# Designing a nanobody against a DUF6088 family protein from unclassified Neochlamydia

Target sequence: MRQSIEIAVKNRIIEQGRGWCFTPMHFSDLGSDTSIRKSLSQLQKQNIIRRLDQGVYDYPKIHDLLSTLPPRFE

Starting nanobody, numbered sequentially like the target: QVQLQESGGGLVQAGGSLRLSCTVSGRTSGVLLMGWFRQAAGKGREFVAAMFAGDGETYHTDSVKGRFTISKDSAKNTMYLQMNSLKPEDTAVYYCAHLAYRYSGSGYELFTNWGQGTQVTVSS

Modelled complex:
């Protein structure tokens, strides 16, 4: 079975679980900085992870996202 | 532009079922969460159910677990809320929503795109 860097990055994110906040450095053992940053960008485009800032991401919990909703819309 | 359109609301007797639909049109980008919310008269908005866009993991609020099921049909760009064993307490306007990124010149912003709502009324 062949495993891409993106798949390896995704698997680590899933293993850590929702609520984990991370940067490319957390994956430095999996490949080059360029390939890791590309992988994170692709996972963000797939809506698997949330970008919080330049180079900072999380795998959000439901309550992290619900807390960003406006308090009302009347 | 993303637009959401709900359908399937109406009047139903307690114990009955309804299936709400939410059709999405326009370009979708950066959608993190898709969901259903409801607002009963005189009350605040209440979370009902949601689905993460990336992997399809779902969550339901405790009062609807076992009775309501969120699902989607990606080929039709449609999200559903199957509502079974309806109770008078479920009476509300139901809204579908997307929580998404919108990128601006100043950075990344989260916003919620809402449908217009559909009334569900459960009589005893």
């Amino acid at each position: 079975m062949r495993q891409s860097i993106e798949i390896a990055v995704k698997n680590r994110i899933i293993e850590q679980g929702r609520g984990w906040c991370f940067t490319p450095m957390h994956f430095s053992d999996l490949g080059s900085d360029t390939s890791i940053r590309k992988s994170l960008s692709q996972l963000q485009k797939q809506n698997i992870i949330r970008r919080l800032d330049q180079g900072v991401y999380d795998y959000p919990k439901i309550h992290d996202l619900l807390s960003t909703l406006p308090p009302r819309f009347e | 532009q993303v637009q959401l359109q709900e359908s399937g609301g109406g009047l139903v007797q307690a114990g009955g079922s309804l299936r709400l639909s939410c059709t999405v049109s326009g370009r979708t980008s950066g959608v993190l969460l898709m969901g259903w919310f409801r607002q009963a008269a005189g009350k605040g908005r209440e979370f009902v159910a949601a689905m993460f866009a990336g992997d399809g993991e779902t969550y339901h609020t405790d009062s609807v677990k076992g009775r309501f099921t969120i699902s989607k049909d990606s080929a039709k760009n449609t999200m559903y809320l199957q509502m079974n064993s309806l109770k008078p307490e479920d009476t509300a306007v139901y809204y579908c929503a997307h929580l998404a990124y919108r990128y601006s010149g100043s950075g990344y912003e989260l916003f919620t795109n809402w449908g217009q709502g559909t009334q569900v009324t459960v009589s005893s």

All structures and binding outcomes here are computed predictions rather than measurements.

## Methionine in place of Phe52

The nanobody's Phe52, in CDR2, rests against the target's Arg18, Ile62 and Leu65. Owing to methionine in its place, the modelled complex weakens greatly, and the starting design is kept.

Met52 reaches the same residues, while the nanobody's Leu33 and Leu99 pick up the target's Leu66 and Leu69, respectively. The contacts alone do not explain the loss, but a flat, rigid ring may fill this site better than a flexible chain.

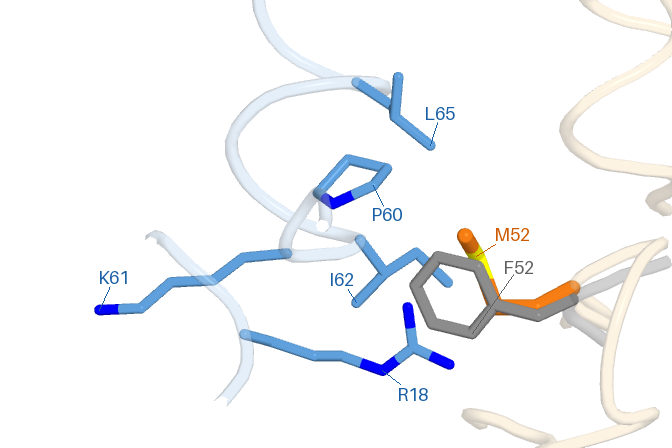
Methionine in place of Phe52, with the old side chain gray, the new one orange, and target residues including Arg18, Ile62 and Leu65 blue. Throughout, dashed lines are the polar contacts of just the one model drawn; the text goes by what most predictions agree on, which may be fewer bonds.

## Isoleucine in place of Leu32, glutamate in place of Tyr59

Leu32, in CDR1, touches the target's Asn47, Arg50 and Leu65, and the nanobody's Tyr59, in CDR2, lies against the target's Ile62. This mutant is worth a look because it sharply impairs predicted binding, so it is dropped.

The model cannot place it reliably on the target. Isoleucine branches closer to the backbone than leucine, and glutamate brings charge to a hydrophobic contact. Either could be responsible.

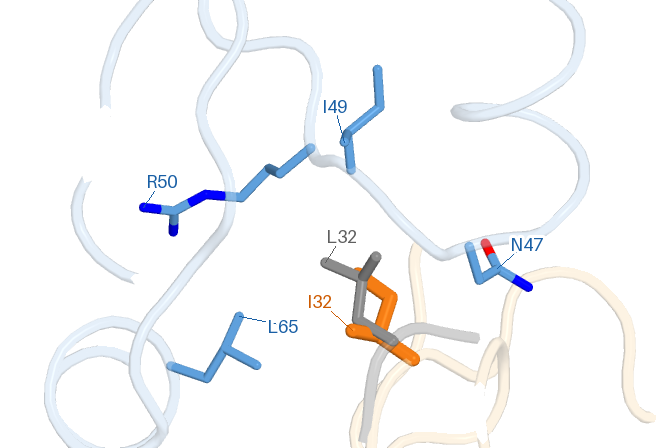
Isoleucine in place of Leu32, near the target's Asn47, Arg50 and Leu65.

## Lysine in place of Met34, methionine in place of Leu110

Met34, in CDR1, has no lasting contact with the target, while Leu110, in CDR3, touches the target's Thr68. As a variant of the starting design, this mutant is a stronger predicted binder. It becomes the best design so far, and both substitutions carry forward.

Lys34 also stays off the target. Met110 keeps the contact with Thr68, and the nanobody's Leu99 gains one with the target's Leu69. Methionine's flexibility may help CDR3 settle against that helical surface, but neither substitution can be credited separately.

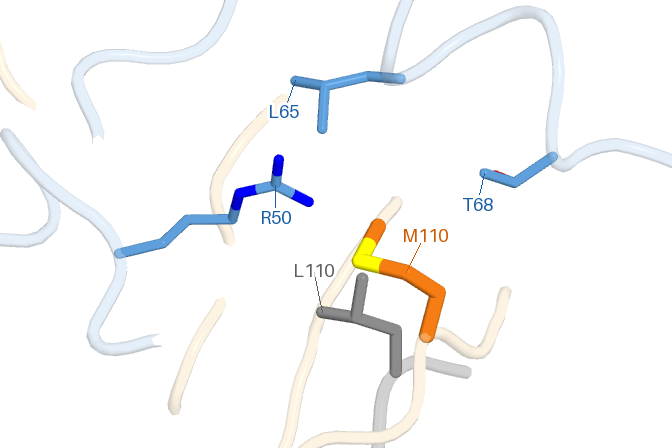
Methionine in place of Leu110, near the target's Arg50, Leu65 and Thr68.

## Asparagine in place of Glu57, glycine in place of Tyr103

Glu57, in CDR2, forms a salt bridge with the target's Arg18, whereas Tyr103, in CDR3, makes no consistent contact. With these substitutions in place, the target is predicted to be engaged less well than by the best design so far.

Asn57 hydrogen-bonds to Arg18 but offers no opposite charge, which probably costs something. Gly103 makes no consistent contact either, though it could contribute by loosening the loop.

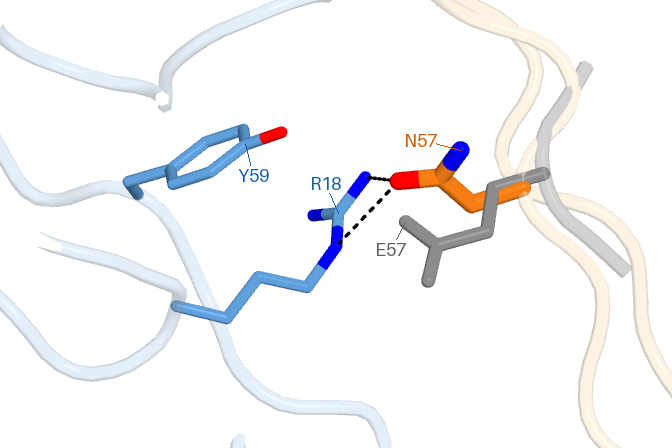
Asparagine in place of Glu57, near the target's Arg18 and Tyr59.

## Leucine in place of Tyr59

This mutant changes only the nanobody's Tyr59, which leans on the target's Ile62. Owing to the leucine, the predicted complex becomes much weaker, and the tyrosine stays.

Leu59 still touches Ile62, so a hydrophobic contact is apparently not enough. The broad aromatic ring may cover it better, which would also fit the earlier mutant containing glutamate here.

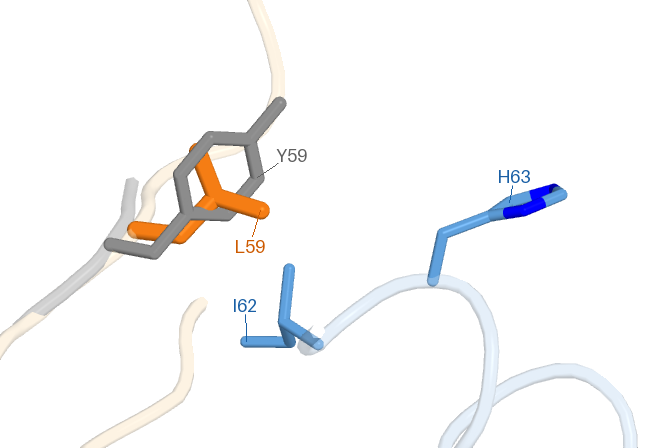
Leucine in place of the nanobody's Tyr59, near the target's Ile62 and His63.

## Aspartate in place of Leu32, leucine in place of Asp55

Leu32 sits against the target's Arg50 and Leu65. Asp55, in CDR2, forms a salt bridge with the target's Arg18 and a hydrogen bond with the target's Tyr59. The pair merits a look because it severely impairs modelled binding, and it is discarded.

No dependable bound structure emerges. One substitution puts charge beside a hydrophobic residue and the other removes a salt bridge, and this mutant cannot separate their effects.

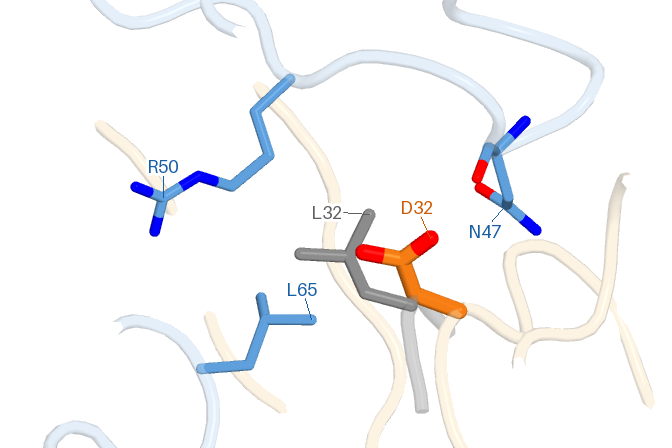
Aspartate in place of Leu32, near the target's Asn47, Arg50 and Leu65.

## Glycine in place of Val31, phenylalanine in place of Glu57

Val31, in CDR1, only grazes the target's Asn47, while Glu57 pairs with the target's Arg18. As a variant of the best design so far, this mutant is expected to bind far more weakly.

Its position on the target is uncertain. Phenylalanine cannot form the salt bridge, and glycine may make CDR1 more mobile, so both are plausible causes.

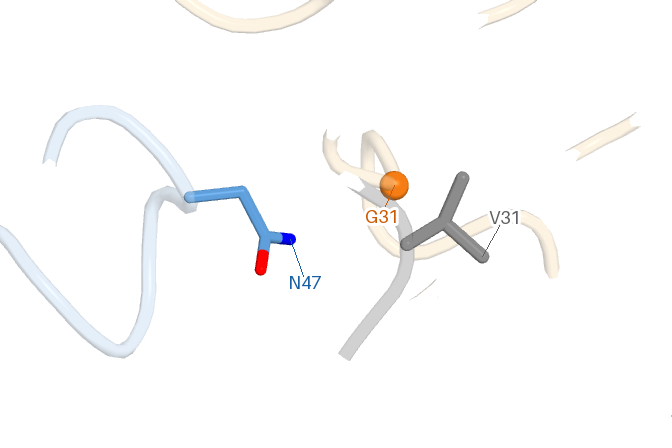
Glycine in place of Val31, near the target's Asn47.

## Methionine in place of Phe52, serine in place of Tyr103

Phe52 contacts the target's Arg18, Ile62 and Leu65, and Tyr103 has no regular partner. With methionine and serine in place, predicted engagement of the target is poorer, and neither is kept.

Met52 retains Arg18 and Leu65 but loses Ile62, and the nanobody's Leu99 loses the target's Leu69. Ser103 stays clear of the target. The missing ring at position 52 is the likelier cause, given the earlier result for methionine alone.

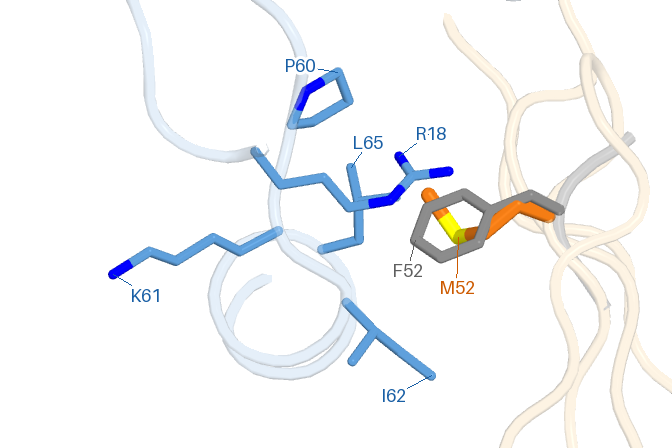
Methionine in place of Phe52, near the target's Arg18, Ile62 and Leu65.

## Serine in place of Phe52, glycine in place of Tyr103

Both substitutions remove an aromatic ring, though only Phe52 holds steadily to the target, at Arg18, Ile62 and Leu65. Owing to the pair, the computed complex weakens greatly.

Ser52 just brushes Arg18 and Ile62, and Gly103 gains no partner. The nanobody's Leu33 reaches the target's Leu66, but its Phe37 loses that residue and its Met110 loses the target's Thr68. Serine probably leaves a gap that unsettles the wider interface.

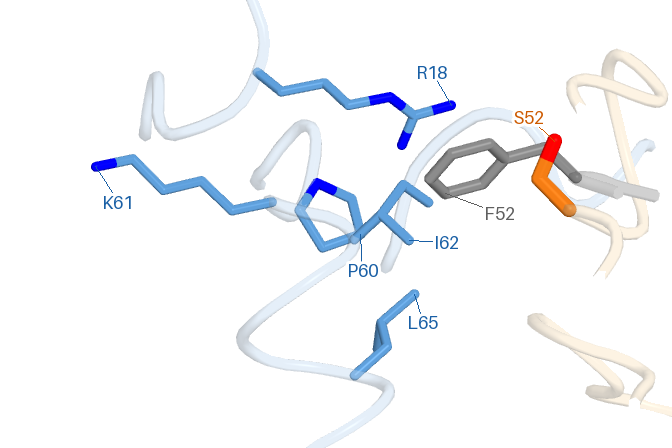
Serine in place of Phe52, near the target's Arg18, Ile62 and Leu65.

## Asparagine in place of Gly30, methionine in place of Phe52

Gly30, in CDR1, skims the target's Asn47, and Phe52 meets the target's Arg18, Ile62 and Leu65. This mutant deserves a look because it impairs predicted binding, leaving the best design so far unchanged.

Asn30 hydrogen-bonds to the target's Gln44, and Met52 keeps the ring's partners. Again Leu33 gains the target's Leu66, while Phe37 and Met110 lose their contacts with the target's Leu66 and Thr68. The new hydrogen bond apparently cannot offset the loss of the ring.

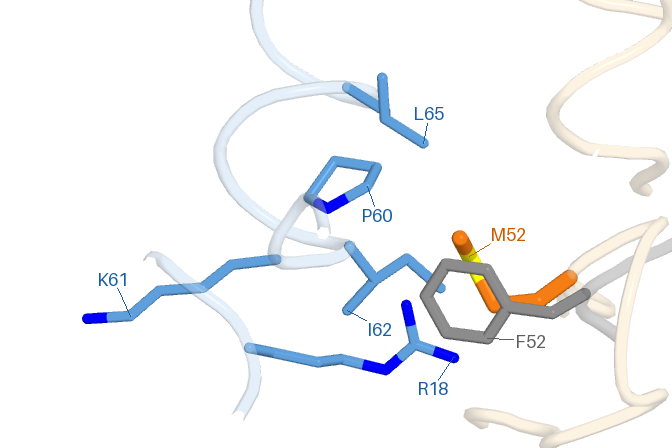
Methionine in place of Phe52, near the target's Arg18, Ile62 and Leu65.

## Leucine in place of Asp55

Asp55, which bonds to the target's Arg18 and Tyr59, now changes alone. As a variant of the best design so far, the mutant is a stronger predicted binder, and Leu55 carries forward.

Leu55 trades those polar bonds for packing against Ile14 and Ile48 of the target, and the nanobody's Tyr108 gains the target's Arg50. Burying hydrophobic surface probably repays more than the aspartate did, especially with Glu57 still available to Arg18. This also points to Asp32 as the problem in the earlier mutant containing Leu55.

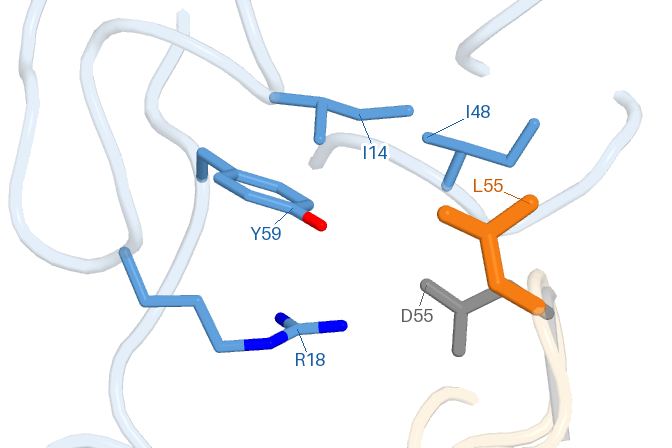
Leucine in place of Asp55, near the target's Ile14, Arg18, Ile48 and Tyr59.

## Tyrosine in place of Phe111

Phe111, in CDR3, makes no sustained contact with the target. With tyrosine in place, the target is predicted to be engaged about as well as before, and the substitution is not adopted.

Tyr111 finds no partner either, and Tyr108 loses the target's Arg50 at no evident cost. A hydroxyl added away from the interface probably has little to offer.

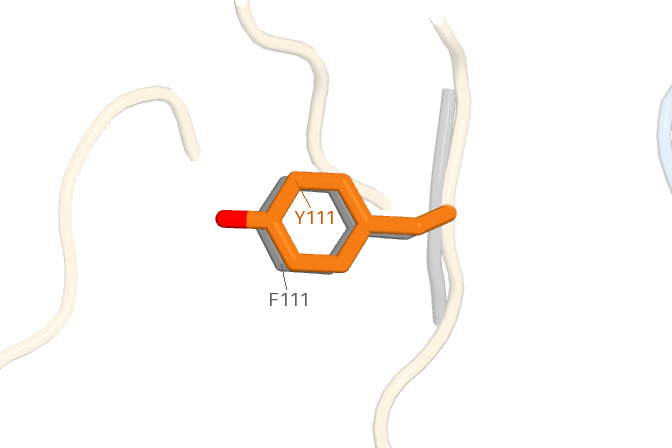
Tyrosine in place of Phe111, with no target residue close enough to draw.

## Asparagine in place of Thr112

Thr112, in CDR3, touches the target's Leu69. With asparagine there, the modelled complex stays about as strong, and threonine is retained.

Asn112 keeps the contact, and the nanobody's Trp114 joins it on Leu69. Meanwhile Tyr101 loses a hydrogen bond to the target's Gln44, and Tyr103 loses contacts it makes in the Leu55 design with the target's Arg51 and Asp53. These changes may cancel, or simply matter little.

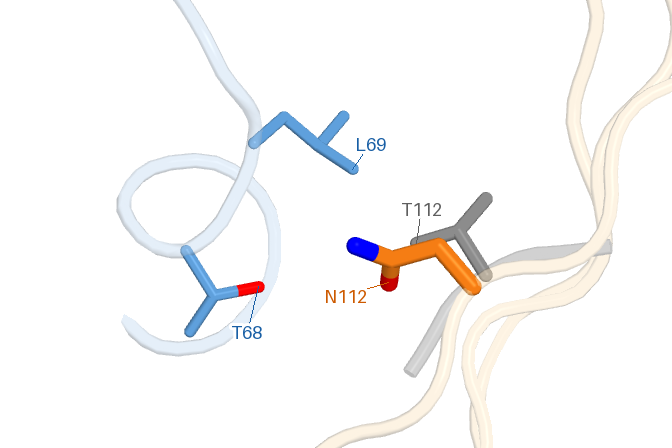
Asparagine in place of Thr112, near the target's Thr68 and Leu69.

## Phenylalanine in place of Leu33

Leu33, in CDR1, nestles against the target's Ile62 and Leu65. Phenylalanine here is worth a look because it greatly impairs computed binding, so leucine stays.

Phe33 keeps both partners and adds the target's Leu66, but the nanobody's Leu99 loses the target's Leu69. The larger ring may crowd an already filled site, so an added contact need not mean a better fit.

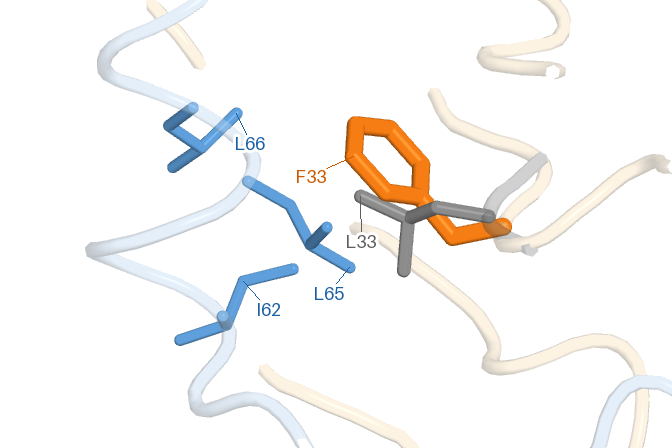
Phenylalanine in place of Leu33, near the target's Ile62, Leu65 and Leu66.

## Leucine in place of Phe52, glutamine in place of Glu57

Both original residues meet the target's Arg18, Glu57 through its charge and Phe52 through a ring that also covers the target's Ile62 and Leu65. Relative to the best design so far, the mutant is a much weaker predicted binder.

The model finds no convincing way to seat it. Losing the ring and the charge together probably undermines CDR2's grip, though their shares are unknown.

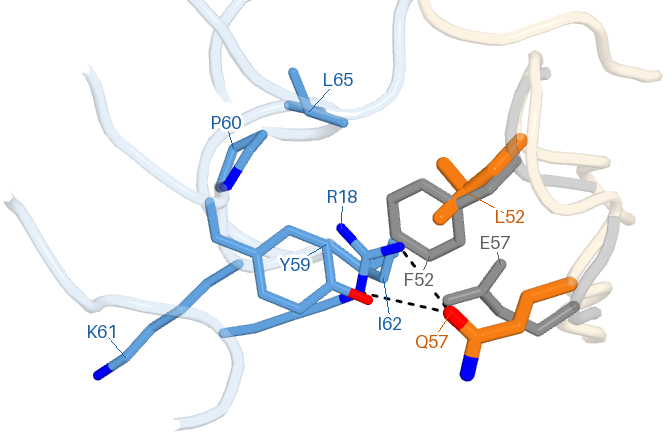
Leucine in place of Phe52 and glutamine in place of Glu57, near the target's Arg18, Tyr59, Ile62 and Leu65.

## Threonine in place of Tyr101

Tyr101, in CDR3, lies against the target's Arg50 and hydrogen-bonds to its Gln44 and the backbone of its Arg51. With threonine in place, the target is predicted to be engaged better, and this mutant becomes the best design so far.

Thr101 keeps only the Arg50 contact, but its neighbours rearrange. Tyr108 leaves the target's Arg50, hydrogen-bonds to Arg51 and touches Asp53, while Tyr103 lets go of those last two residues. Met110 gains the target's Leu65. The smaller side chain may give CDR3 room to fit more closely.

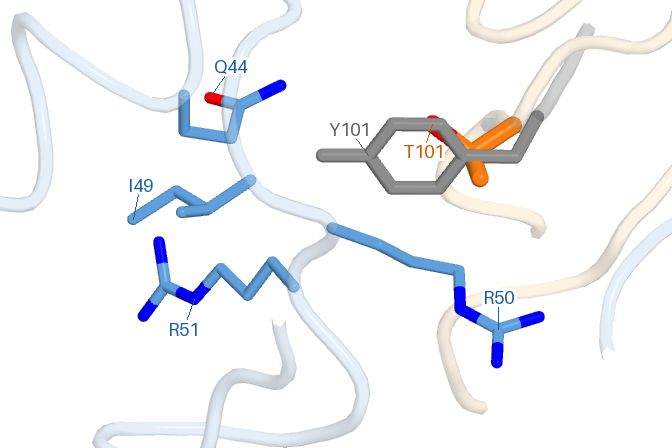
Threonine in place of Tyr101, near the target's Gln44, Arg50 and Arg51.

## Phenylalanine in place of Leu32

Leu32 fits among the target's Asn47, Arg50 and Leu65. Owing to phenylalanine in its place, the predicted complex weakens sharply, and leucine is kept.

Phe32 touches Asn47 and Arg50 but exchanges Leu65 for the target's Ile49. The nanobody's Arg45 gains the target's Phe73, but Val31, Leu99 and Tyr108 lose their links to the target's Asn47, Leu66 and Asp53, respectively. Together with the isoleucine and aspartate mutants, this suggests a site that needs leucine's shape as well as its hydrophobicity.

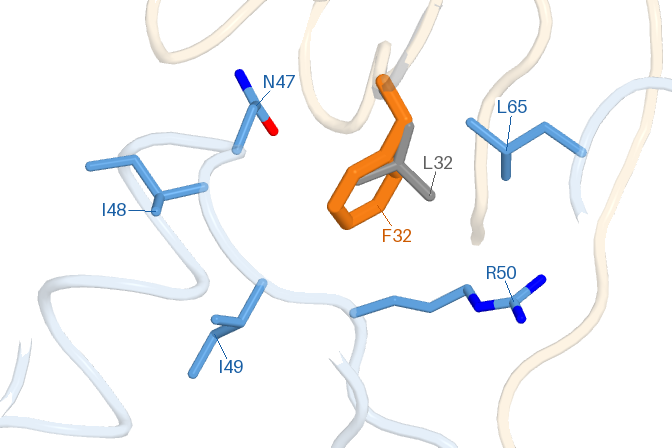
Phenylalanine in place of Leu32, near the target's Asn47, Ile49, Arg50 and Leu65.

## Serine in place of Phe52, threonine in place of Gly107

Phe52 spans the target's Arg18, Ile62 and Leu65, while Gly107, in CDR3, has no persistent contact. The mutant is instructive because it greatly impairs predicted binding, and it is set aside.

Ser52 only grazes Arg18, and Thr107 stays off the target. Leu33 gains the target's Leu66 as Leu99 loses it, and Met110 loses the target's Leu65 and Thr68. The space left by the ring is again the likely cause, although Thr107 could contribute.

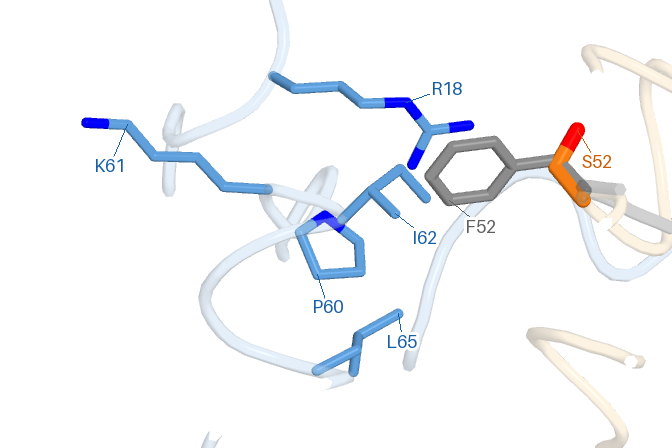
Serine in place of Phe52, near the target's Arg18, Ile62 and Leu65.

## What the target wants from a binder

The best design overall carries Lys34, Leu55, Thr101 and Met110. It is predicted to bind far better than the starting nanobody, with a confidently modelled interface.

Its sequence is: QVQLQESGGGLVQAGGSLRLSCTVSGRTSGVLLKGWFRQAAGKGREFVAAMFAGLGETYHTDSVKGRFTISKDSAKNTMYLQMNSLKPEDTAVYYCAHLATRYSGSGYEMFTNWGQGTQVTVSS

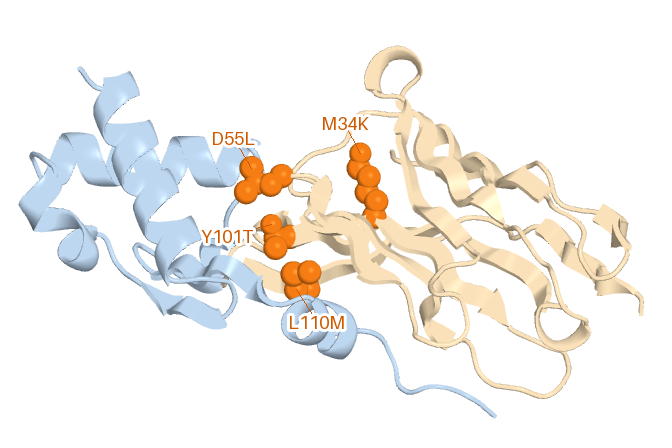
The whole final complex, with the target pale blue, the nanobody pale orange and side chains that differ from the start as orange spheres.

The predictions favor a closely fitted hydrophobic cover for the target's helical Ile62, Leu65, Leu66 and Leu69. The nanobody supplies it with leucines at 32 and 33 and aromatic rings at 52 and 59, supported by Leu99, Met110 and the framework's Phe37 and Phe47.

Around that core, they favor leucine at nanobody position 55, against the target's Ile14 and Ile48. Glutamate at 57 appears useful opposite the target's Arg18, though it is never changed alone. In CDR3, the smaller threonine at 101 is preferred to tyrosine, with Tyr108 lying along the target's strand from Arg51 to Asp53. Positions 111 and 112 tolerate the modest changes tried.

The predictions argue against removing the rings at 52 and 59, enlarging Leu32 or Leu33 to phenylalanine, and probably placing charge at 32. Throughout, they favor side chains that fit the surface over those that merely add a contact.